# Designing a minibinder for a Paraglaciecola BLUF domain-containing protein

The target is a BLUF domain-containing protein from Paraglaciecola.

Target sequence: MYQLIYVSDKVNTFVPSDMDSILCKARENNEKYGITGLLVELPQHFIQIIEGKQDDVEFAYKLISKDTRHHNLRVILATTTKTREMEAWAMGFSKDLDRSELNDALHILNSFSEKQKFSDIHGQSLKMLLKSLSPE

Starting binder sequence: QNHYSRKEALRKSVELVGIVDKADVEIDKLEAALASGTGGTPATIQARIDKLEQIIAIAKEIVYGFNNGDEVDADEAIAKIKALQAKVKALQ

Every structure and outcome here is computed rather than measured, so the effects are plausible predictions that remain untested.

## Round 1: K60L and F66W

The predicted consequence of K60L and F66W for complex formation is a large gain. In the binder's helix 2, Lys60 rests against target Ile121; Leu60 keeps that contact and adds Asp120. Trp66, like Phe66, lies against target Met128. An uncharged leucine and a broader ring plausibly suit these nonpolar partners, though neither mutation is tested alone. The variant becomes the parent, the design on which the next mutations are made.

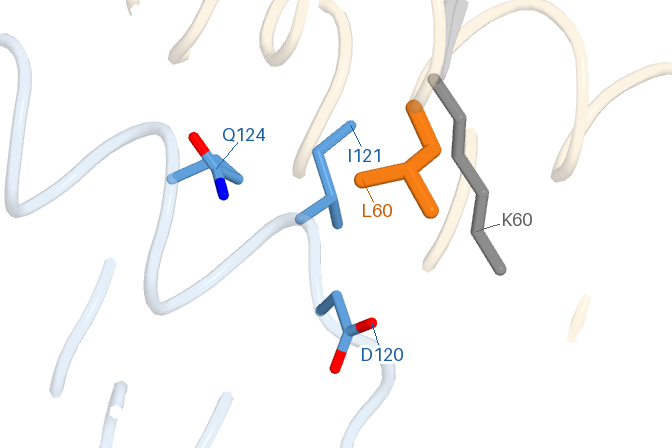
K60L, with the old side chain in gray, the new one in orange, and target Asp120, Ile121 and Gln124 in blue. The close-ups each come from a single predicted structure, whose polar contacts are dashed; a bond that most other predictions lack is treated as absent in the text.

## Round 2: R6T, L10E and A59F

The R6T, L10E and A59F variant loses much of its predicted affinity. The model cannot place it reliably, so its contacts are unknown. In the parent, helix 1 sets Leu10 against target Met128 and Leu129, where a charged glutamate would probably be unwelcome. Binder Arg6 and Ala59 only graze the target, but their replacements may also contribute. The parent stays.

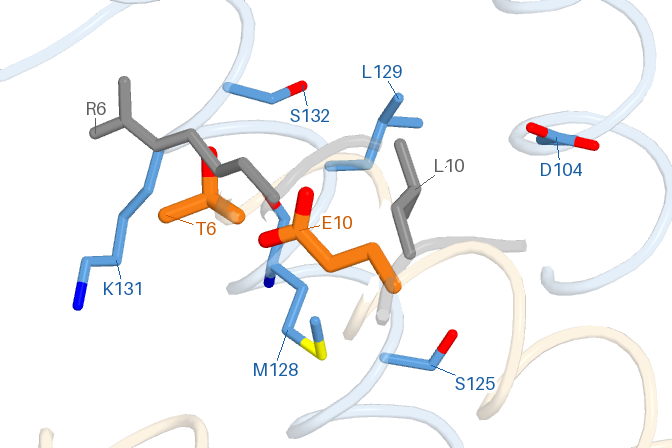
L10E and R6T laid onto the parent's pose, near target Met128, Leu129, Lys131 and Ser132.

## Round 3: A59R

As far as predicted binding goes, A59R is strongly detrimental. Ala59, in the binder's helix 2, just brushes target Ile121, and with arginine there is no dependable binding arrangement. The site may lack room for a long side chain, which would also fit the phenylalanine of round 2. Ala59 is retained.

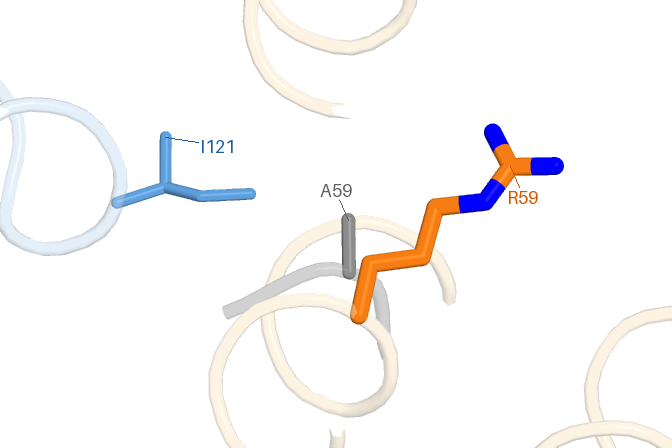
A59R beside target Ile121.

## Round 4: L60S and N67R

Of the parent and the L60S and N67R variant, the parent is predicted to bind far better. The variant has no trustworthy placement. Serine gives up the nonpolar bulk that binder Leu60 presents to target Ile121. Arginine replaces Asn67, whose compact amide hydrogen-bonds to the backbone and side chain of target Gln124, and it may bring positive charge near target Lys127 and Lys131. Neither mutation is kept.

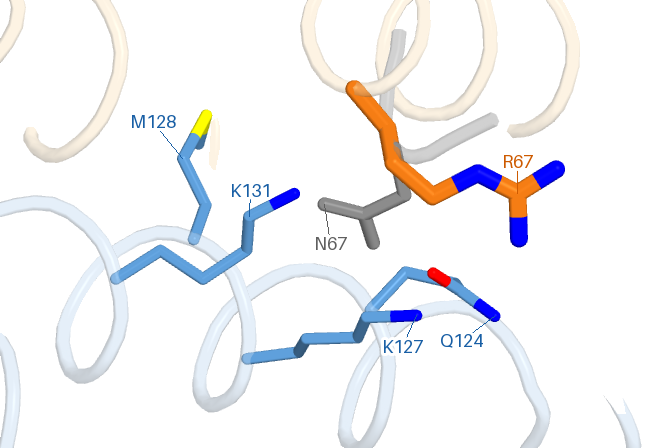
N67R with target Gln124, Lys127, Met128 and Lys131.

## Round 5: V63I

For V63I, the computed effect on complex formation is a loss. In the binder's helix 2, valine and isoleucine touch the same target residues: Ile121, Gln124 and Met128. Elsewhere, binder Asp24 loses its packing against target Lys115 while helix 1 gains contacts. These changes do not clearly explain the result, and the parent stands.

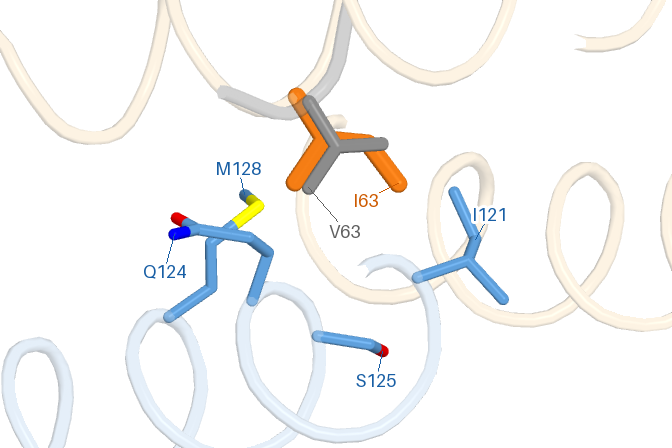
V63I among target Ile121, Gln124, Ser125 and Met128.

## Round 6: A9Q and L10F

With A9Q and L10F, the binder gains predicted affinity. Leu10 reaches only target Met128 and Leu129, whereas Phe10 also meets Asp104, Ile108 and Ser125. The ring appears to fill a space between target helices that leucine leaves partly empty. Binder Gln9 settles against Met128, which Ala9 hardly reaches, and binder Lys7 gains a salt bridge to target Glu101. Both mutations enter the parent.

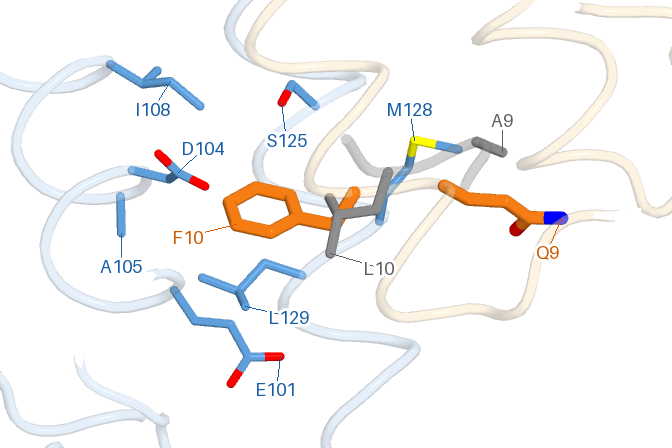
L10F and A9Q with target Asp104, Ile108, Ser125, Met128 and Leu129.

## Round 7: F10L and L60I

For modelled binding, F10L with L60I is detrimental. Binder position 10 falls back to touching only target Met128 and Leu129, and the Lys7 salt bridge disappears. Binder Ile60, branched closer to the backbone than leucine, loses target Asp120 and only skims Ile121. Both sites lose packing, so either could be responsible. The parent is unchanged.

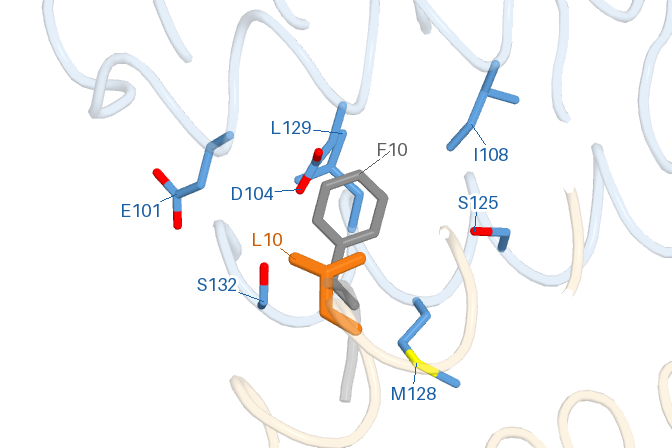
F10L with target Asp104, Ile108, Ser125, Met128 and Leu129.

## Round 8: V14K

Between the parent and the V14K variant, the better predicted binder is the parent. Val14, in helix 1, touches target Asp104 and Ile108. Lysine forms a salt bridge to Asp104 but leaves Ile108, and binder Asp21 loses its hydrogen bond to target Ser111. In this arrangement, the new charge pair apparently does not repay those losses. Val14 stays.

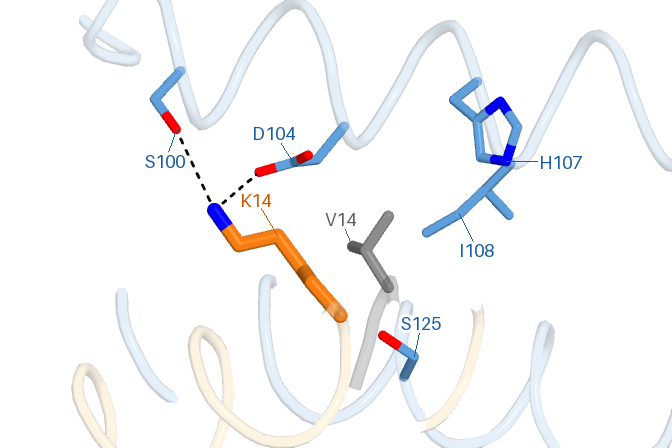
V14K near target Asp104, His107 and Ile108.

## Round 9: F10L and L60K

F10L and L60K together bring a predicted loss in complex formation. Both restore starting residues: binder Leu10 again gives up target Asp104, Ile108 and Ser125, while binder Lys60 keeps Ile121 but drops Asp120. The shared F10L makes the missing ring a likely factor here and in round 7. The parent is retained.

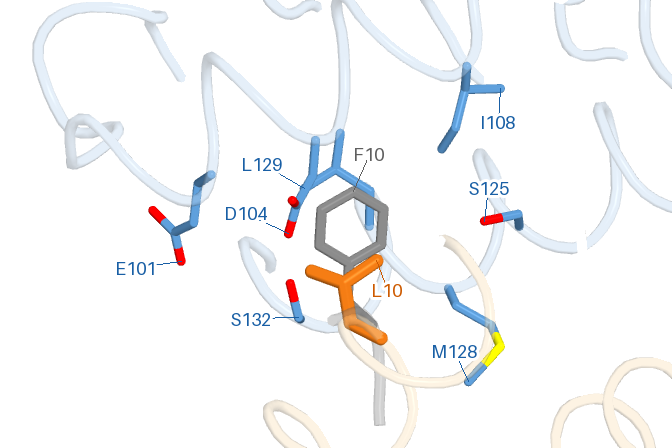
F10L against target Met128 and Leu129, with Asp104, Ile108 and Ser125 nearby.

## Round 10: F10M

The F10M variant loses affinity in the model. Like leucine, methionine touches only target Met128 and Leu129, and the binder's Lys7 salt bridge to Glu101 goes too. Because this mutation stands alone, it shows that phenylalanine itself matters to the prediction, probably because a broad, rigid ring fills the site better than a flexible chain. Phe10 is kept.

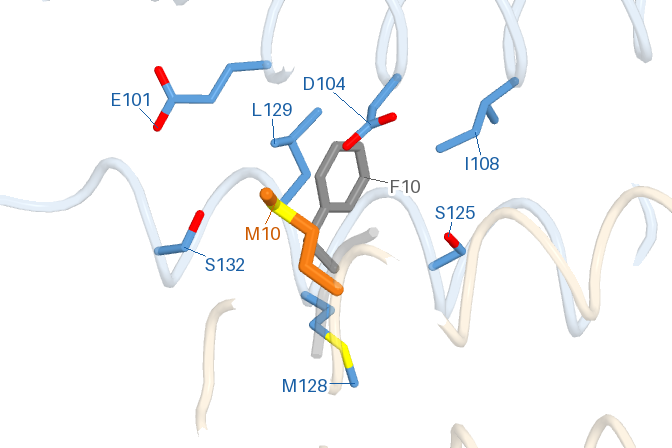
F10M with target Glu101, Asp104, Ile108, Met128 and Leu129.

## Round 11: D21Y

As far as binding the target goes, D21Y is predicted to be beneficial. Asp21, in helix 1, hydrogen-bonds to target Ser111 and His122 and forms a salt bridge with Lys115. Tyrosine trades all that for packing against Ser111, and the binder shifts. Its Phe10 now reaches target Leu97 and Leu102, and its Arg6 hydrogen-bonds to the Ser134 backbone, while Gln9 leaves Met128 and Lys7 leaves Glu101. The gain may come from this reseating more than from the tyrosine's own contact. This variant is the new parent.

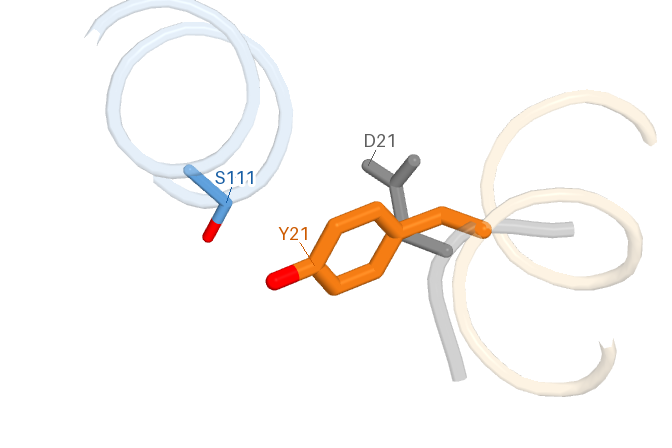
D21Y beside target Ser111, with the old binder laid onto the new pose.

## Round 12: K7S and L16I

Of the parent and the K7S and L16I variant, neither is the clearly better predicted binder. In helix 1, Lys7 only grazes target Asp96, and serine has no lasting partner. Ile16 sits more firmly against target Met128 than Leu16 does, to no evident advantage. Both positions seem peripheral, and the parent stays.

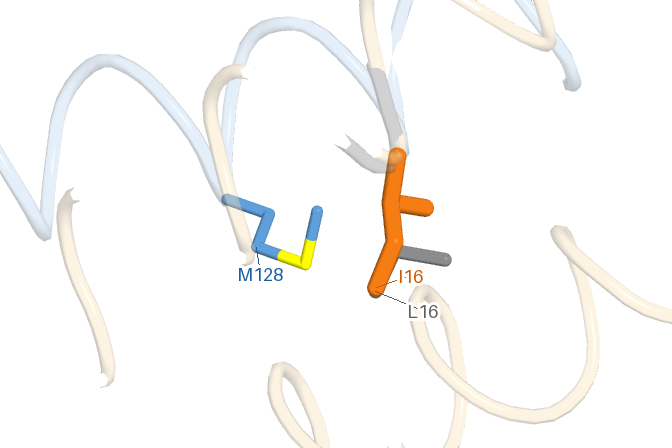
L16I beside target Met128.

## Round 13: K7R and F10A

The modelled consequence of K7R and F10A is a large loss in complex formation. Binder Phe10 now nestles among target Leu97, Glu101, Leu102, Ala105, Ser132 and Leu133; alanine keeps only Leu97. Binder Arg7 adds salt bridges to target Asp98 and Glu101, but these probably cannot compensate for emptying a largely hydrophobic pocket. Both mutations are dropped.

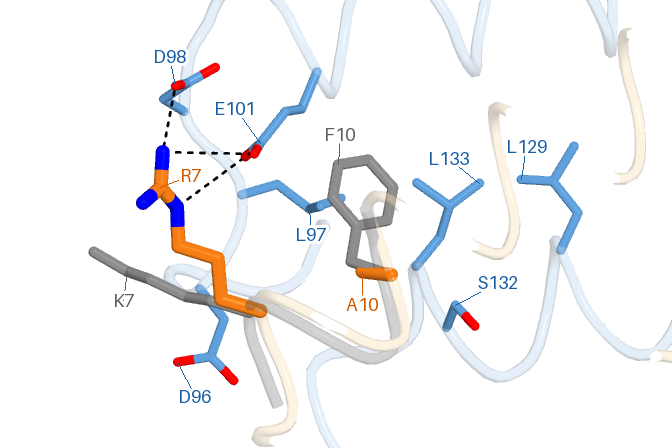
F10A and K7R with target Leu97, Asp98, Glu101, Ser132 and Leu133.

## Round 14: V17M, L60F and N67R

The variant with V17M, L60F and N67R loses a great deal of predicted affinity. No reliable complex emerges. In the parent, Val17 fits against target Phe112, Ser125 and Leu129, and Leu60 against Ile121, so larger side chains could crowd either site. N67R again removes the amide that bonds to target Gln124. The causes cannot be separated, and the parent stands.

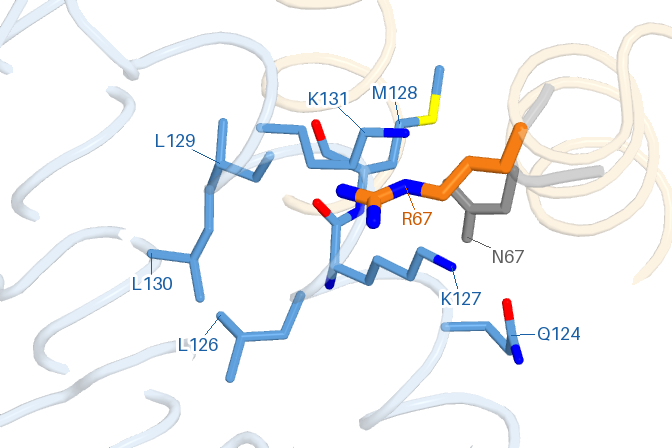
N67R laid onto the parent's pose, near target Gln124, Lys127, Met128 and Lys131.

## Round 15: V14K, V63I and E71K

For predicted binding, the combination of V14K, V63I and E71K is beneficial. Binder Lys14 keeps valine's contacts with target Asp104 and Ala105, adds Glu101, and forms a salt bridge to Asp104. Binder Ile63 adds target Ser125 to Gln124 and Met128. Position 71, in a binder loop, has no steady partner before or after.

V14K and V63I were each unfavorable alone, before the binder shifted. Now lysine has no Ile108 contact to sacrifice, which may explain the reversal, though no single mutation can be credited. All three are carried forward.

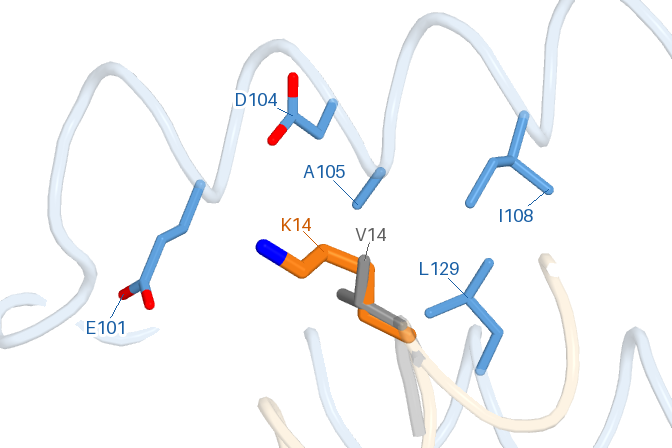
V14K with target Glu101, Asp104 and Ala105.

## Round 16: N67D

Of the parent and the N67D variant, the parent is by far the better predicted binder. Aspartate gains salt bridges to target Lys127 and Lys131, but loses asparagine's hydrogen bonds to Gln124 and comes close to the like-charged target Glu85. Asparagine can donate hydrogen bonds where aspartate only accepts them, so the neutral amide seems the better match. Asn67 is retained.

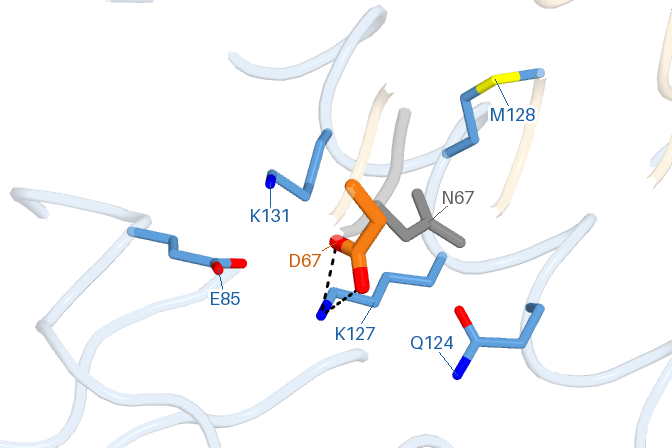
N67D among target Glu85, Gln124, Lys127 and Lys131.

## Round 17: D24E and L60H

D24E and L60H bring a large computed loss in complex formation. Binder Asp24 hydrogen-bonds to target His122, whereas the longer glutamate finds no stable partner. Binder His60 still touches target Ile121, but with a more polar surface. The binder also shifts, taking Phe10 away from target Leu97 and Glu101 and breaking Arg6's bond to Ser134. Either mutation could drive this, and neither is kept.

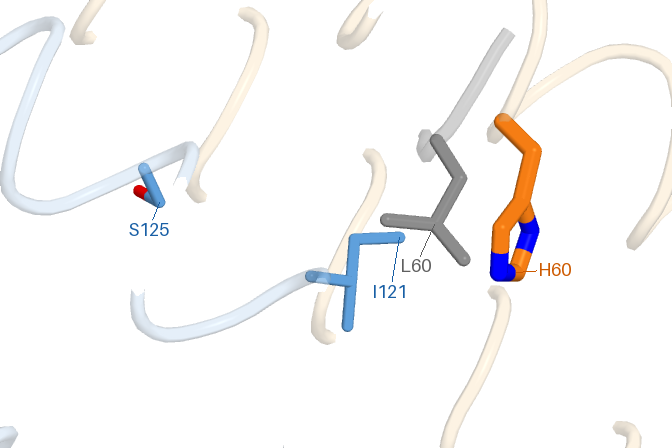
L60H near target Ile121 and Ser125.

## Round 18: S13I, L16V and Y64F

With S13I, L16V and Y64F, the binder's expected affinity falls sharply. Its Ile13 adds target Ser132 to serine's contacts with Met128 and Leu129, Val16 loses a faint touch on Met128, and Phe64 meets Gln124 as tyrosine does. Binder Lys14 pulls away from target Glu101 and Ala105. Extra bulk at position 13 may wedge helix 1 outward, but the contacts hardly explain so large a drop. The parent stays.

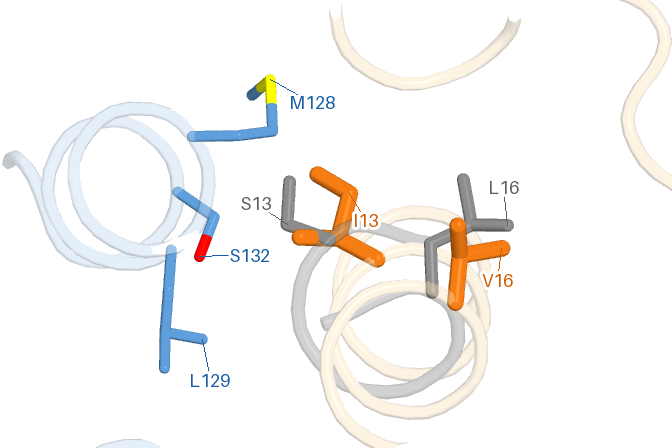
S13I and L16V with target Met128, Leu129 and Ser132.

## Round 19: K7T, F10R and Y64F

In terms of modelled binding, K7T with F10R and Y64F is strongly detrimental. The model finds no convincing placement. Arginine would put a charge where binder Phe10 sits among target Leu97, Ala105 and Leu133, a likely problem given the other replacements there. Binder Lys7 is marginal, but Y64F also appears in round 18, so losing the hydroxyl may matter too. The parent is unchanged.

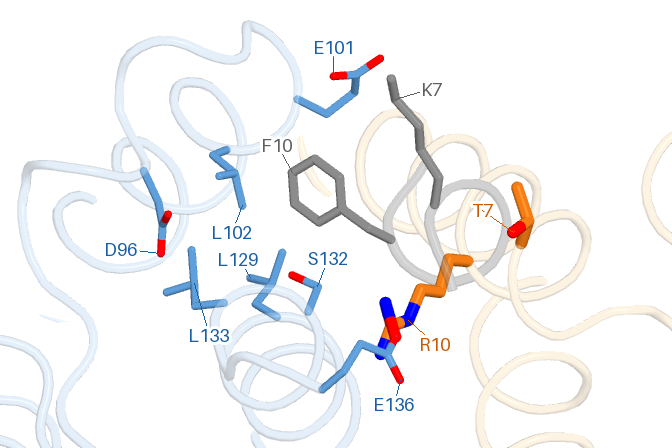
F10R and K7T near target Asp96, Glu101, Leu129 and Leu133.

## The resulting design

The best design comes from round 15 and carries A9Q, L10F, V14K, D21Y, K60L, V63I, F66W and E71K. It is predicted to bind far better than the starting binder, with a confidently modelled interface.

Final binder sequence: QNHYSRKEQFRKSKELVGIVYKADVEIDKLEAALASGTGGTPATIQARIDKLEQIIAIALEIIYGWNNGDKVDADEAIAKIKALQAKVKALQ

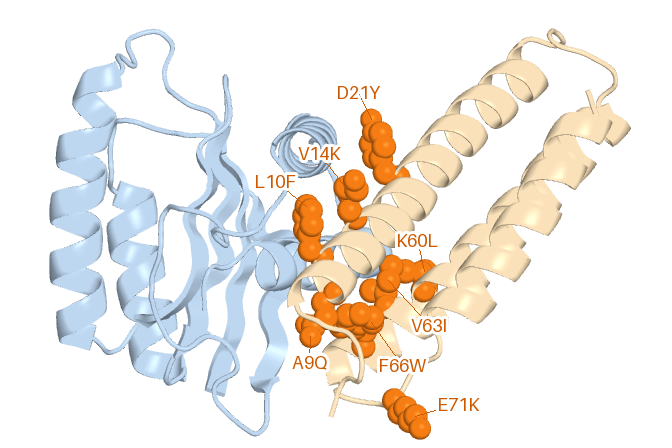
The whole final complex, with the target in pale blue, the binder in pale orange, and side chains that differ from the start as orange spheres.

## What this target wants from a binder

On the binder's helix 1, the predictions favor phenylalanine at position 10, filling the pocket around target Leu97, Ala105 and Leu133. Compact Ser13 and Val17 lie against target Leu129, while Tyr21 meets Ser111 and Phe112 and supports the shifted arrangement. In that arrangement, binder Arg11 and Lys14 pair with the acidic Glu101 and Asp104, and Arg6 and Asp24 hydrogen-bond to the Ser134 backbone and His122.

On helix 2, the predictions favor nonpolar packing, with Leu60 against target Ile121, and Ile63 and Trp66 against Met128. Binder Tyr64 rests on target Gln124, and Asn67 supplies a neutral amide to hydrogen-bond with it.

They disfavor smaller or charged residues at binder position 10, bulk at 59 and charge at 67. More tentatively, since these come from combined mutations, they argue against polar residues at 60, enlarging 13, 17 or 24, and removing the Tyr64 hydroxyl. Added salt bridges do not rescue predicted binding here when they come at the cost of close packing or well-placed hydrogen bonds.